How can a small protein cover an exposed patch of proline, phenylalanine and methionine while accommodating the acidic and basic side chains around it? That is the problem posed by this site on the transcription termination/antitermination protein NusG from Candidatus Saccharibacteria.

Target sequence: MAVNRYDDTLQWYTVSTYSGYEDKVAESIKQRLDSAEFEGKILDAIVPKEKQIEIKNGKRKIVDRKIFQGYVLVQMRLSDETWYIIRNTPGVTGFVGTGTQPTPVSEKEINKIKKRMGVEDPKYSVNYALNEVIAITDGPFKGFEGTIAEIDSSKGKLRVMVSMFGRETPVELDALQVKKID

Starting binder sequence: SKELRKKILEKEADEELQKFLDNFAAESSRNFEKGELTEETKAKMRKRIDDYGDRFEARMEKIRSQ

Structure prediction before any mutation:
Amino acid sequence: MAVNRYDDTLQWYTVSTYSGYEDKVAESIKQRLDSAEFEGKILDAIVPKEKQIEIKNGKRKIVDRKIFQGYVLVQMRLSDETWYIIRNTPGVTGFVGTGTQPTPVSEKEINKIKKRMGVEDPKYSVNYALNEVIAITDGPFKGFEGTIAEIDSSKGKLRVMVSMFGRETPVELDALQVKKID
Amino acid sequence: SKELRKKILEKEADEELQKFLDNFAAESSRNFEKGELTEETKAKMRKRIDDYGDRFEARMEKIRSQ
């Protein structure tokens, strides 16, 4: 059976790269989009990223996180020509697929990725676990300790059972207001 | 009896403490969300909870000594 790297339909393909080369690869491919030689054959190259909220050194910071490290999504028509161009782009290690045949990413999967990139609110990268004992470092409860009862990653909130006056009381705290106990 | 009276008074004190803590936690959360949890506000709120704690402990000592 002949194997043919040809699909005249516009599809998204997953291109593997060396770790850390994703943005360089996507930019290199995008620079080729302006060439008349590839007009209509390669349309886009993206590194899918989503926003996350990190808490480091007591500060809230919004960061972009790669959804898939080591991968670039390329919208193109599959041919021996487009295959060679992508494969020979510096930093590319190959296509994701079955054997040597690139497998297109389904429209359903692409839509899920696009939603993560552009429509979901950023989530907190919370470094705490349920039942973990923490110290409260800010606010009116500073100096008390408690045990994490709930974590809300979407809002960066913790519900903590705080020991005060011989009782445990649920207190809702921001993840910025606590630290781990060594 | 005295023992029953003590239990009733302790229950009342516990319920009042719980109400105070719930309101205090809600106030702290509201101030934080509004960006109004200034250093001055934190200090005022901390004094309120410390003062309440002192009064609660004194109340419990009085109940237990009856």
């Amino acid at each position: 059976m002949a194997v043919n790297r040809y699909d005249d339909t516009l599809q998204w393909y997953t291109v593997s790269t060396y770790s850390g080369y994703e943005d360089k690869v996507a930019e290199s491919i995008k620079q080729r989009l302006d060439s008349a030689e590839f007009e209509g054959k390669i349309l886009d190259a993206i590194v899918p990223k989503e926003k996350q909220i990190e808490i480091k050194n007591g500060k809230r910071k919004i960061v972009d996180r790669k959804i898939f490290q080591g991968y670039v999504l390329v919208q193109m028509r599959l041919s021996d020509e487009t295959w060679y161009i992508i494969r020979n782009t510096p930093g590319v290690t190959g296509f994701v697929g079955t054997g040597t045949q690139p497998t297109p990413v389904s429209e359903k999967e692409i839509n899920k990725i696009k939603k993560r990139m552009g429509v979901e609110d950023p989530k907190y990268s919370v470094n705490y676990a349920l039942n973990e004992v923490i110290a409260i470092t800010d606010g009116p409860f500073k100096g008390f300790e408690g045990t994490i009862a709930e974590i809300d990653s979407s809002k960066g909130k913790l519900r903590v059972m705080v020991s005060m006056f011989g009782r445990e009381t649920p207190v809702e705290l921001d993840a910025l207001q606590v630290k781990k106990i060594d | 009896s005295k023992e029953l009276r003590k239990k009733i008074l302790e229950k009342e004190a516990d319920e009042e403490l719980q109400k105070f803590l719930d309101n205090f936690a809600a106030e702290s959360s509201r101030n934080f969300e509004k960006g109004e949890l200034t250093e001055e506000t934190k200090a005022k709120m901390r004094k309120r909870i410390d003062d309440y704690g002192d009064r609660f402990e004194a109340r419990m000592e009085k109940i237990r000594s009856q």

The binder has 66 residues, so any residue numbered higher belongs to the target. Its two helices lie against the target's nonpolar Pro140, Phe141, Met164 and Phe165, with salt bridges to Asp138, Lys157 and Arg167. Each variant is compared with its parent, the best design up to that point. Every structure and verdict here comes from calculation, with no affinity ever measured.

## Valine at 28

What does Ser28→Val do in the binder's first helix? The change is predicted to be tolerated, without advantage, so the parent stays. Serine rests against the target's Pro140, and valine reaches Phe141 as well. Meanwhile the binder's Glu33 loses its salt bridge to Lys157, which may offset the added packing.

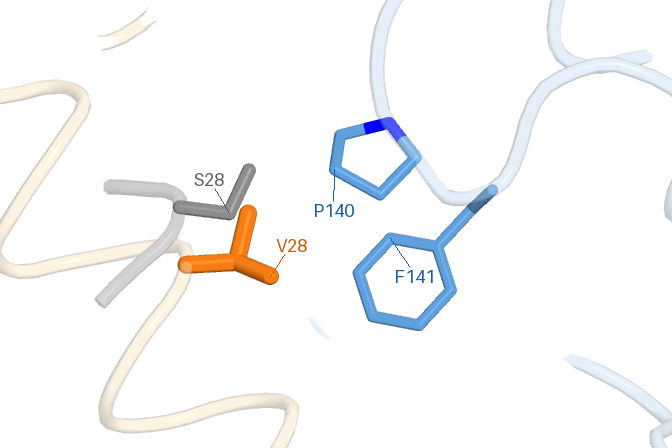
Ser28→Val beside Pro140 and Phe141, with the old side chain in gray, the new one in orange and target residues in blue. Only one of the repeated predictions is pictured each time, with dashes for its possible hydrogen bonds; the text follows the consensus of the predictions, so the two can differ.

## Tryptophan at 33

What if a charge gives way to a large ring, as in Glu33→Trp? Predicted binding is about the same, and glutamate remains. The salt bridge to the target's Lys157 is replaced by packing against Lys157 and Asp174. Elsewhere, the binder's Ala25 meets Phe141, and its Glu39 no longer sits near the similarly charged Asp138. The gains and the loss appear to balance.

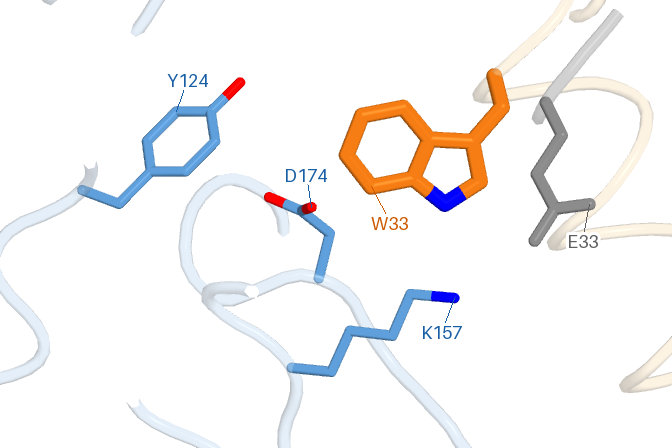
Glu33→Trp with the target's Tyr124, Lys157 and Asp174.

## Glutamate at 14

Does the extra methylene of Asp14→Glu matter? The calculation has no real preference, so the change is set aside. Either acid on the first helix pairs with the target's Arg167. Glutamate also lies against that arginine, and the binder's Phe32 picks up Gln177, but these additions seem to count for little.

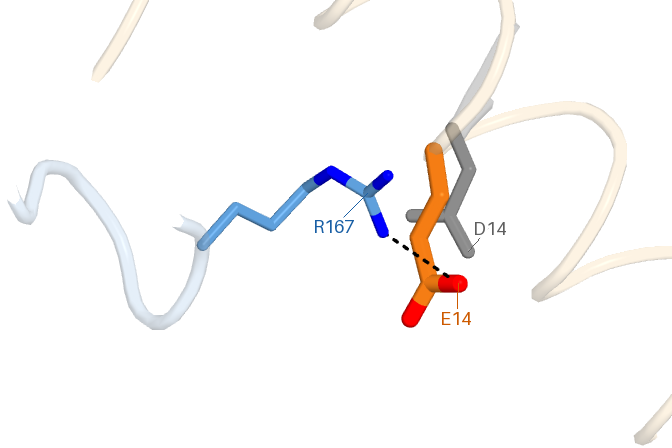
Asp14→Glu beside the target's Arg167.

## Phenylalanine at 46

How does the second helix respond to Arg46→Phe? Predicted binding is weaker, and the parent keeps arginine, which hydrogen-bonds to the backbone of the target's Lys142. A phenyl ring cannot supply such a bond. That is a plausible cause, although the variant cannot be placed reliably enough to read its contacts.

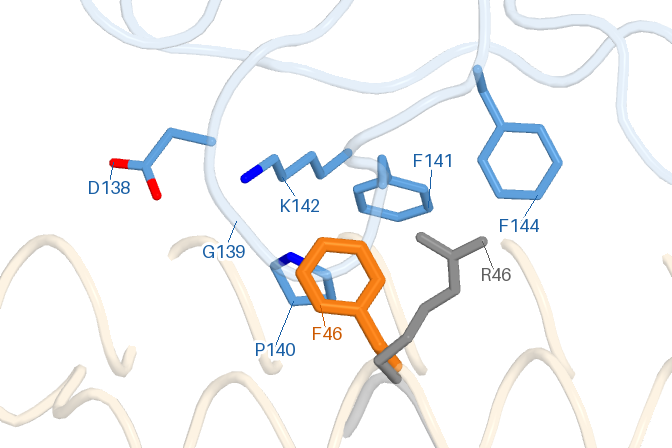
Arg46→Phe laid onto the parent's pose, with the target's Asp138 through Lys142 and Phe144.

## Histidine at 56

What follows from a smaller, more polar ring, Phe56→His? The modelled interface improves, and this variant becomes the parent. Phenylalanine on the second helix only grazes the target's Phe165, and histidine makes no lasting contact, so the position's own contacts do not explain the gain. The effect may be indirect: the binder's Phe32 now meets Gln177, and its Glu39 is no longer close to Asp138.

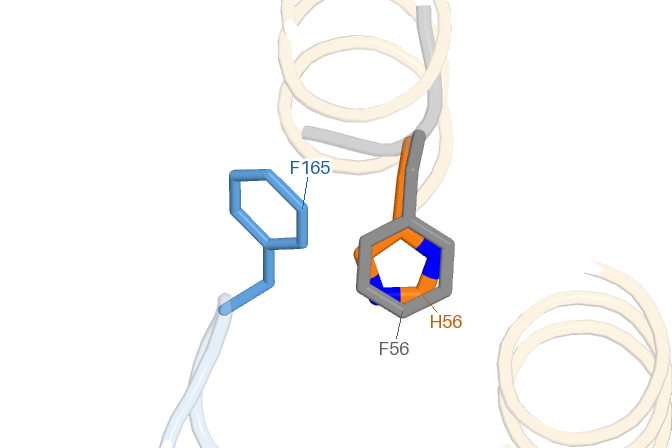
Phe56→His with the target's Phe165.

## Leucine at 49

Can the site tell two isomers apart in Ile49→Leu? Predicted affinity increases, and leucine is carried forward. Isoleucine, on the second helix, touches the target's Phe141 and Phe165; leucine keeps both and adds Phe144. Branching farther from the backbone probably fits this aromatic cluster better. The binder's Arg46 also gains a hydrogen bond to the Pro140 backbone, though its Glu33 comes near the acidic Asp174.

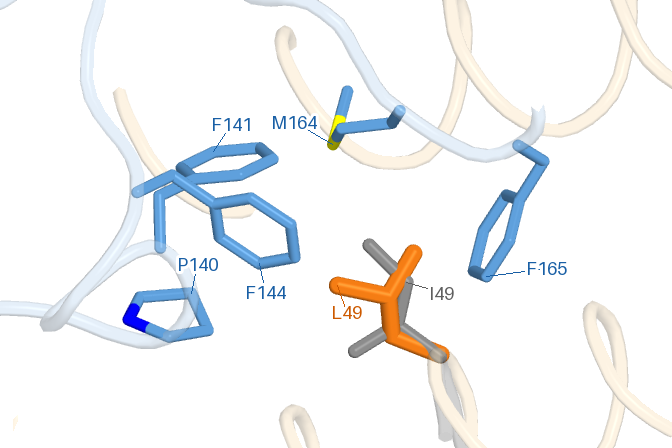
Ile49→Leu among the target's Pro140, Phe141, Phe144, Met164 and Phe165.

## Tryptophan at 46

What about Arg46→Trp, whose ring carries a hydrogen-bond donor? It is strongly disfavored by the calculation and is dropped. In this parent, arginine bonds to the target backbone at both Pro140 and Lys142, whereas the variant has no dependable bound arrangement. A rigid indole presumably cannot match the reach and multiple donors of arginine.

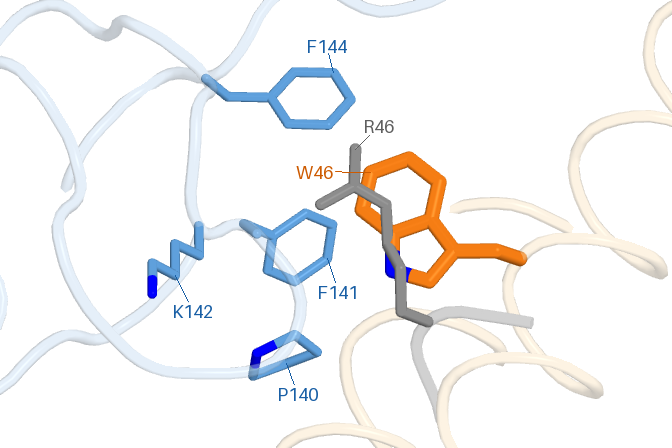
Arg46→Trp with the target's Pro140, Phe141, Lys142 and Phe144.

## Tyrosine at 25

What happens when Ala25→Tyr enlarges a small residue on the first helix? Predicted affinity decreases sharply, so alanine stays. Its methyl group sits against the target's Phe141 and Val171. The calculation finds no convincing placement for the variant, and a reasonable inference is that a phenol ring has no room where the two proteins approach so closely.

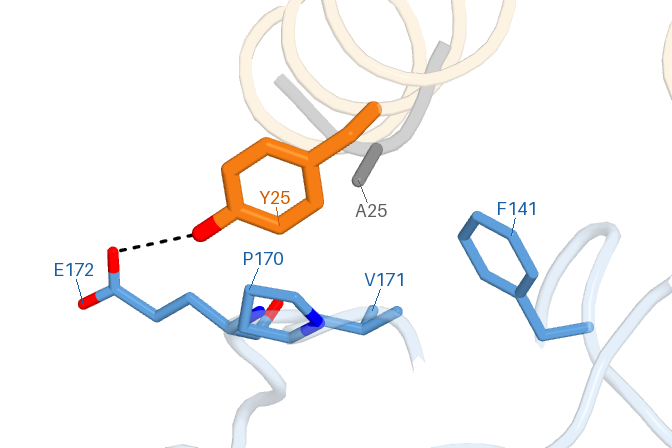
Ala25→Tyr with the target's Phe141, Pro170, Val171 and Glu172.

## Aspartate at 28

How does the charge introduced by Ser28→Asp fare? It is predicted to be damaging and is not kept. Like valine earlier, aspartate extends serine's contact with the target's Pro140 to Phe141, yet valine is tolerated. The difference may be the cost of stripping water from a carboxylate beside nonpolar rings. The binder's Ala25 also loses touch with Val171.

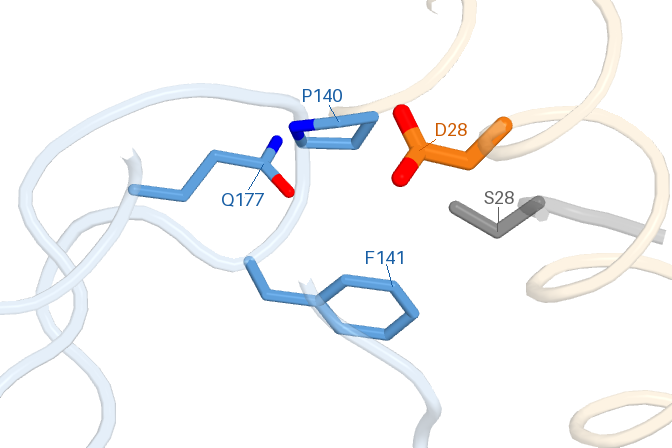
Ser28→Asp with the target's Pro140, Phe141 and Gln177.

## Glutamine at 45

What comes of Met45→Gln, similar in length but more polar? The modelled interface deteriorates, and methionine is retained on the second helix. Both side chains touch the target's Pro140, but in the variant the binder's loop residue Leu37 no longer does. The proline ring seems to prefer a nonpolar covering to an amide.

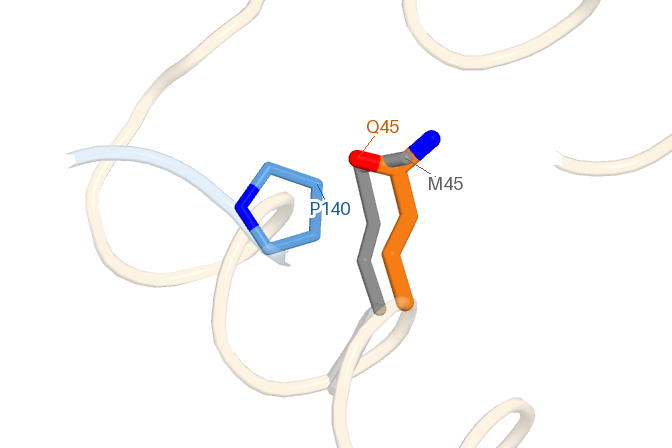
Met45→Gln beside the target's Pro140.

## Valine at 49

And if Leu49→Val removes a carbon? Predicted binding is weaker, so leucine holds its place. Valine reaches the target's Phe165 but gives up Phe141 and Phe144. The binder's Glu33 is no longer near Asp174, but that relief apparently cannot make up for a side chain too short to span the cluster.

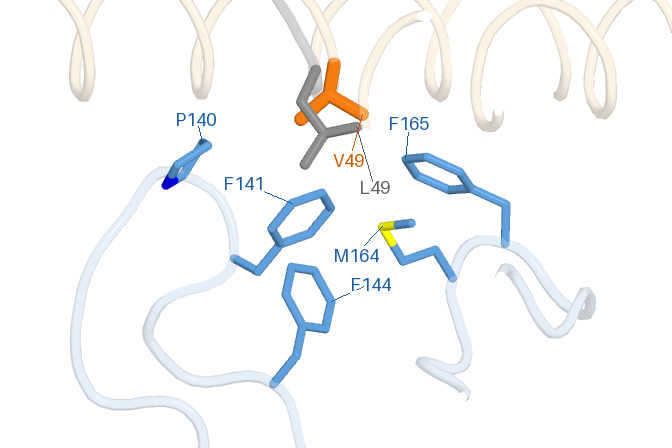
Leu49→Val among the target's Pro140, Phe141, Phe144, Met164 and Phe165.

## Arginine at 32

What does Phe32→Arg do near the end of the first helix? Predicted affinity is essentially unchanged, and the parent stands. Arginine preserves phenylalanine's packing against the target's Asp174 and Gln177, adding a salt bridge to the former and a hydrogen bond to the latter. However, it lies near the positive Lys157, the binder's Glu33 loses its bridge to that lysine, and Glu33 and Glu39 approach the target acids Glu172 and Asp138, respectively. A new ion pair has to be weighed together with its neighbours.

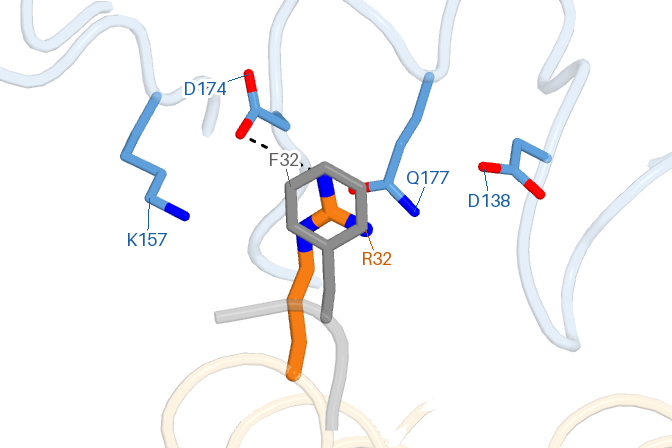
Phe32→Arg with the target's Asp138, Lys157, Asp174 and Gln177.

## Aspartate at 33

What is the effect of shortening an acid with Glu33→Asp? The change is favored by the calculation and joins the parent. The salt bridge to the target's Lys157 survives, while the nearby like charge becomes Glu172 in place of Asp174. The binder's Ser29 also gains a hydrogen bond to Glu172, suggesting that the shorter acid lets this stretch of helix settle better against the strand.

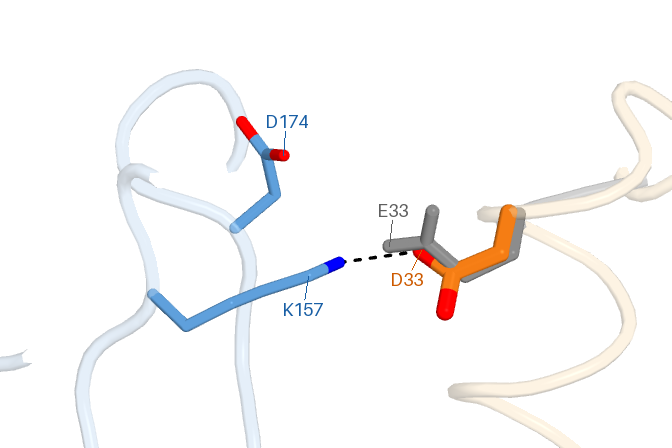
Glu33→Asp with the target's Lys157 and Asp174.

## Leucine at 32

How does an aliphatic side chain compare with a ring in Phe32→Leu? Predicted binding is stronger, making this the new parent. Phenylalanine lies against the target's Asp174, Leu176 and Gln177, whereas leucine meets Glu172 and Leu173 on the strand. Other binder contacts shift too: Ser28 moves from Pro140 to Phe141, Ala25 loses Val171, Leu49 loses Phe141, and Glu39 nears Asp138 again. Better seating on the strand may be responsible, though no single contact clearly accounts for the gain.

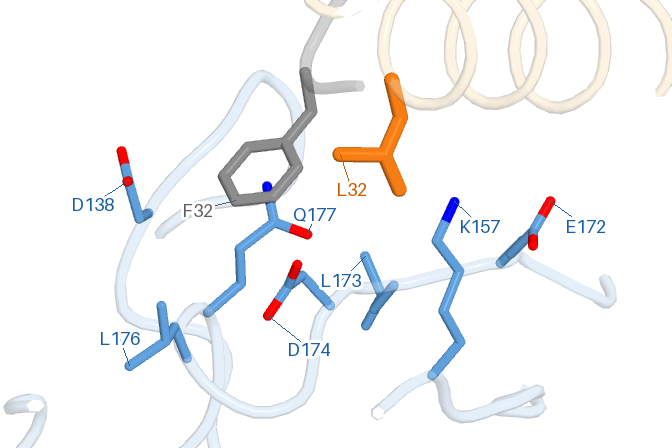
Phe32→Leu with target residues including Glu172, Leu173, Asp174, Leu176 and Gln177.

## Glutamate at 62

Does the charge reversal Lys62→Glu register? The modelled interface is about as good as before, and lysine stays. Neither side chain, near the end of the binder's second helix, keeps any contact with the target, which probably explains the indifference.

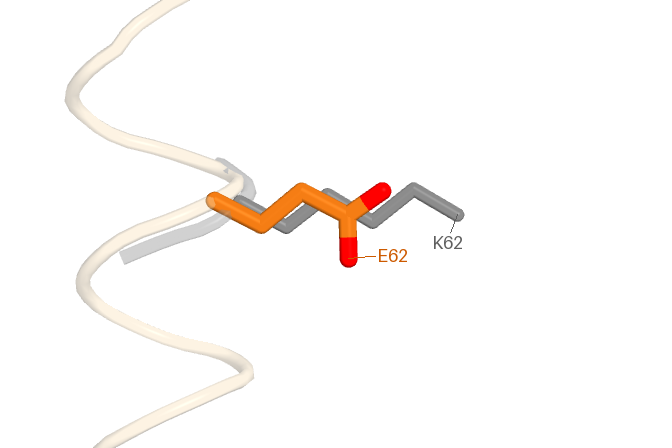
Lys62→Glu, with no target residue near enough to be drawn.

## Aspartate at 39

What should we expect from Glu39→Asp, early in the second helix? It is neutral in the calculation and is not adopted. Glutamate sits close to the target's Asp138, while aspartate has no persistent partner. Separating the like charges brings no evident reward, perhaps because water already screens them.

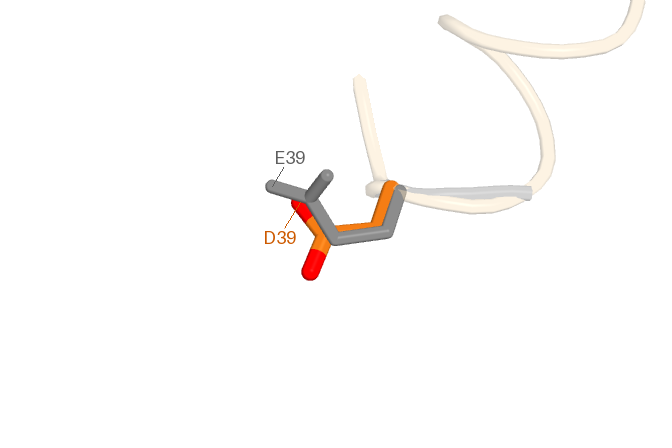
Glu39→Asp, with no target residue within drawing range.

## Alanine at 51

What if Asp51→Ala removes a charge from the second helix? Predicted affinity holds level, leaving the parent as it is. Neither residue steadily engages the target. Alanine generally suits a helix better than aspartate, but any such benefit does not show at this interface.

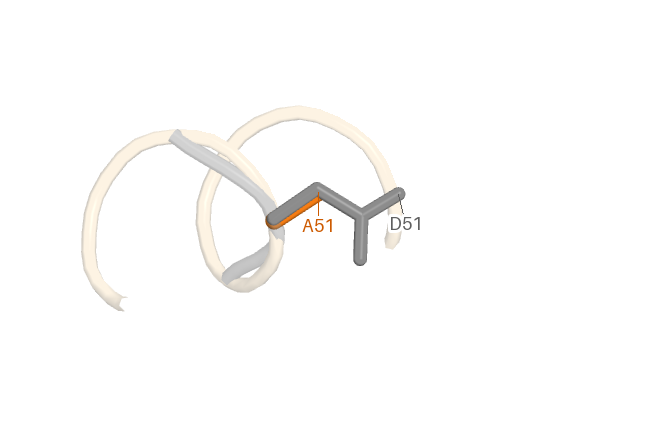
Asp51→Ala, with no target residue close enough to appear.

## Glutamate at 14, revisited

How does Asp14→Glu behave in the present parent? Once again it is predicted to be tolerated, with no gain, and aspartate remains. Aspartate now only brushes the target's Arg167, and glutamate restores the salt bridge. That this makes so little difference suggests the pair contributes little.

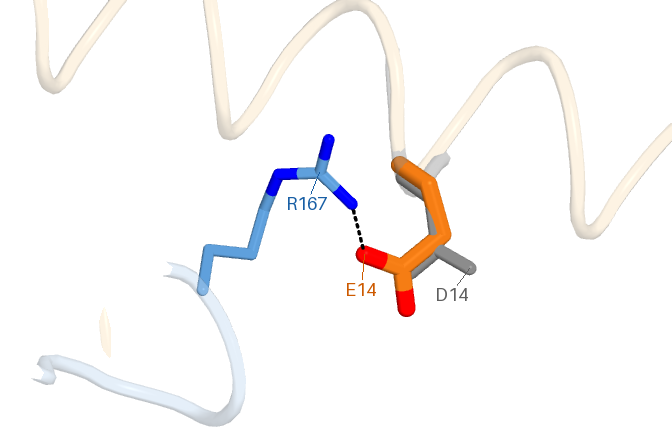
Asp14→Glu in the present parent, beside the target's Arg167.

## What the target asks of a binder

The best design overall carries Phe32→Leu/Glu33→Asp/Ile49→Leu/Phe56→His. The calculation favors it by a wide margin over the start and models its interface with confidence.

Final sequence: SKELRKKILEKEADEELQKFLDNFAAESSRNLDKGELTEETKAKMRKRLDDYGDRHEARMEKIRSQ

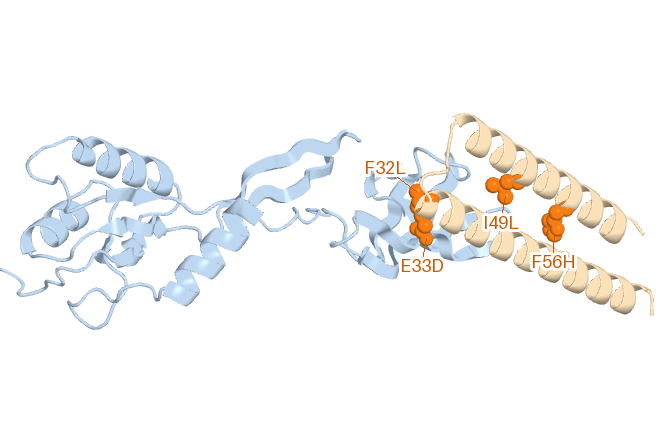
The final complex, with the target in pale blue, the binder in pale orange and the side chains that differ from the start as orange spheres.

The predictions favor a closely fitted nonpolar centre. At binder position 49 they prefer leucine to isoleucine or valine, and it finishes against the target's Phe144, Met164 and Phe165. The binder's Phe24, Leu37 and Met45 cover Pro140, while Leu17 and Leu21 lie against Phe165 and Arg167. Of these five, only Met45 is tested by a change, and it is preferred to glutamine. Position 25 appears to need a small side chain, and position 28 a small, uncharged one.

Around that centre, the predictions favor Arg46 for hydrogen bonds to the target's loop backbone, Leu32 against Glu172 and Leu173, and Asp33 paired with Lys157. The binder's Gln18 adds hydrogen bonds to Arg167 and Thr169, as Ser29 does to Glu172. Histidine is preferred to phenylalanine at 56, for reasons the contacts leave unclear.

The calculations argue against aromatic rings at 25 or 46, an acid at 28, an amide at 45 and a shorter side chain at 49. Added salt bridges at 14 or 32 leave predicted binding about where it is, and most of the favored changes are modest adjustments of side-chain shape and length.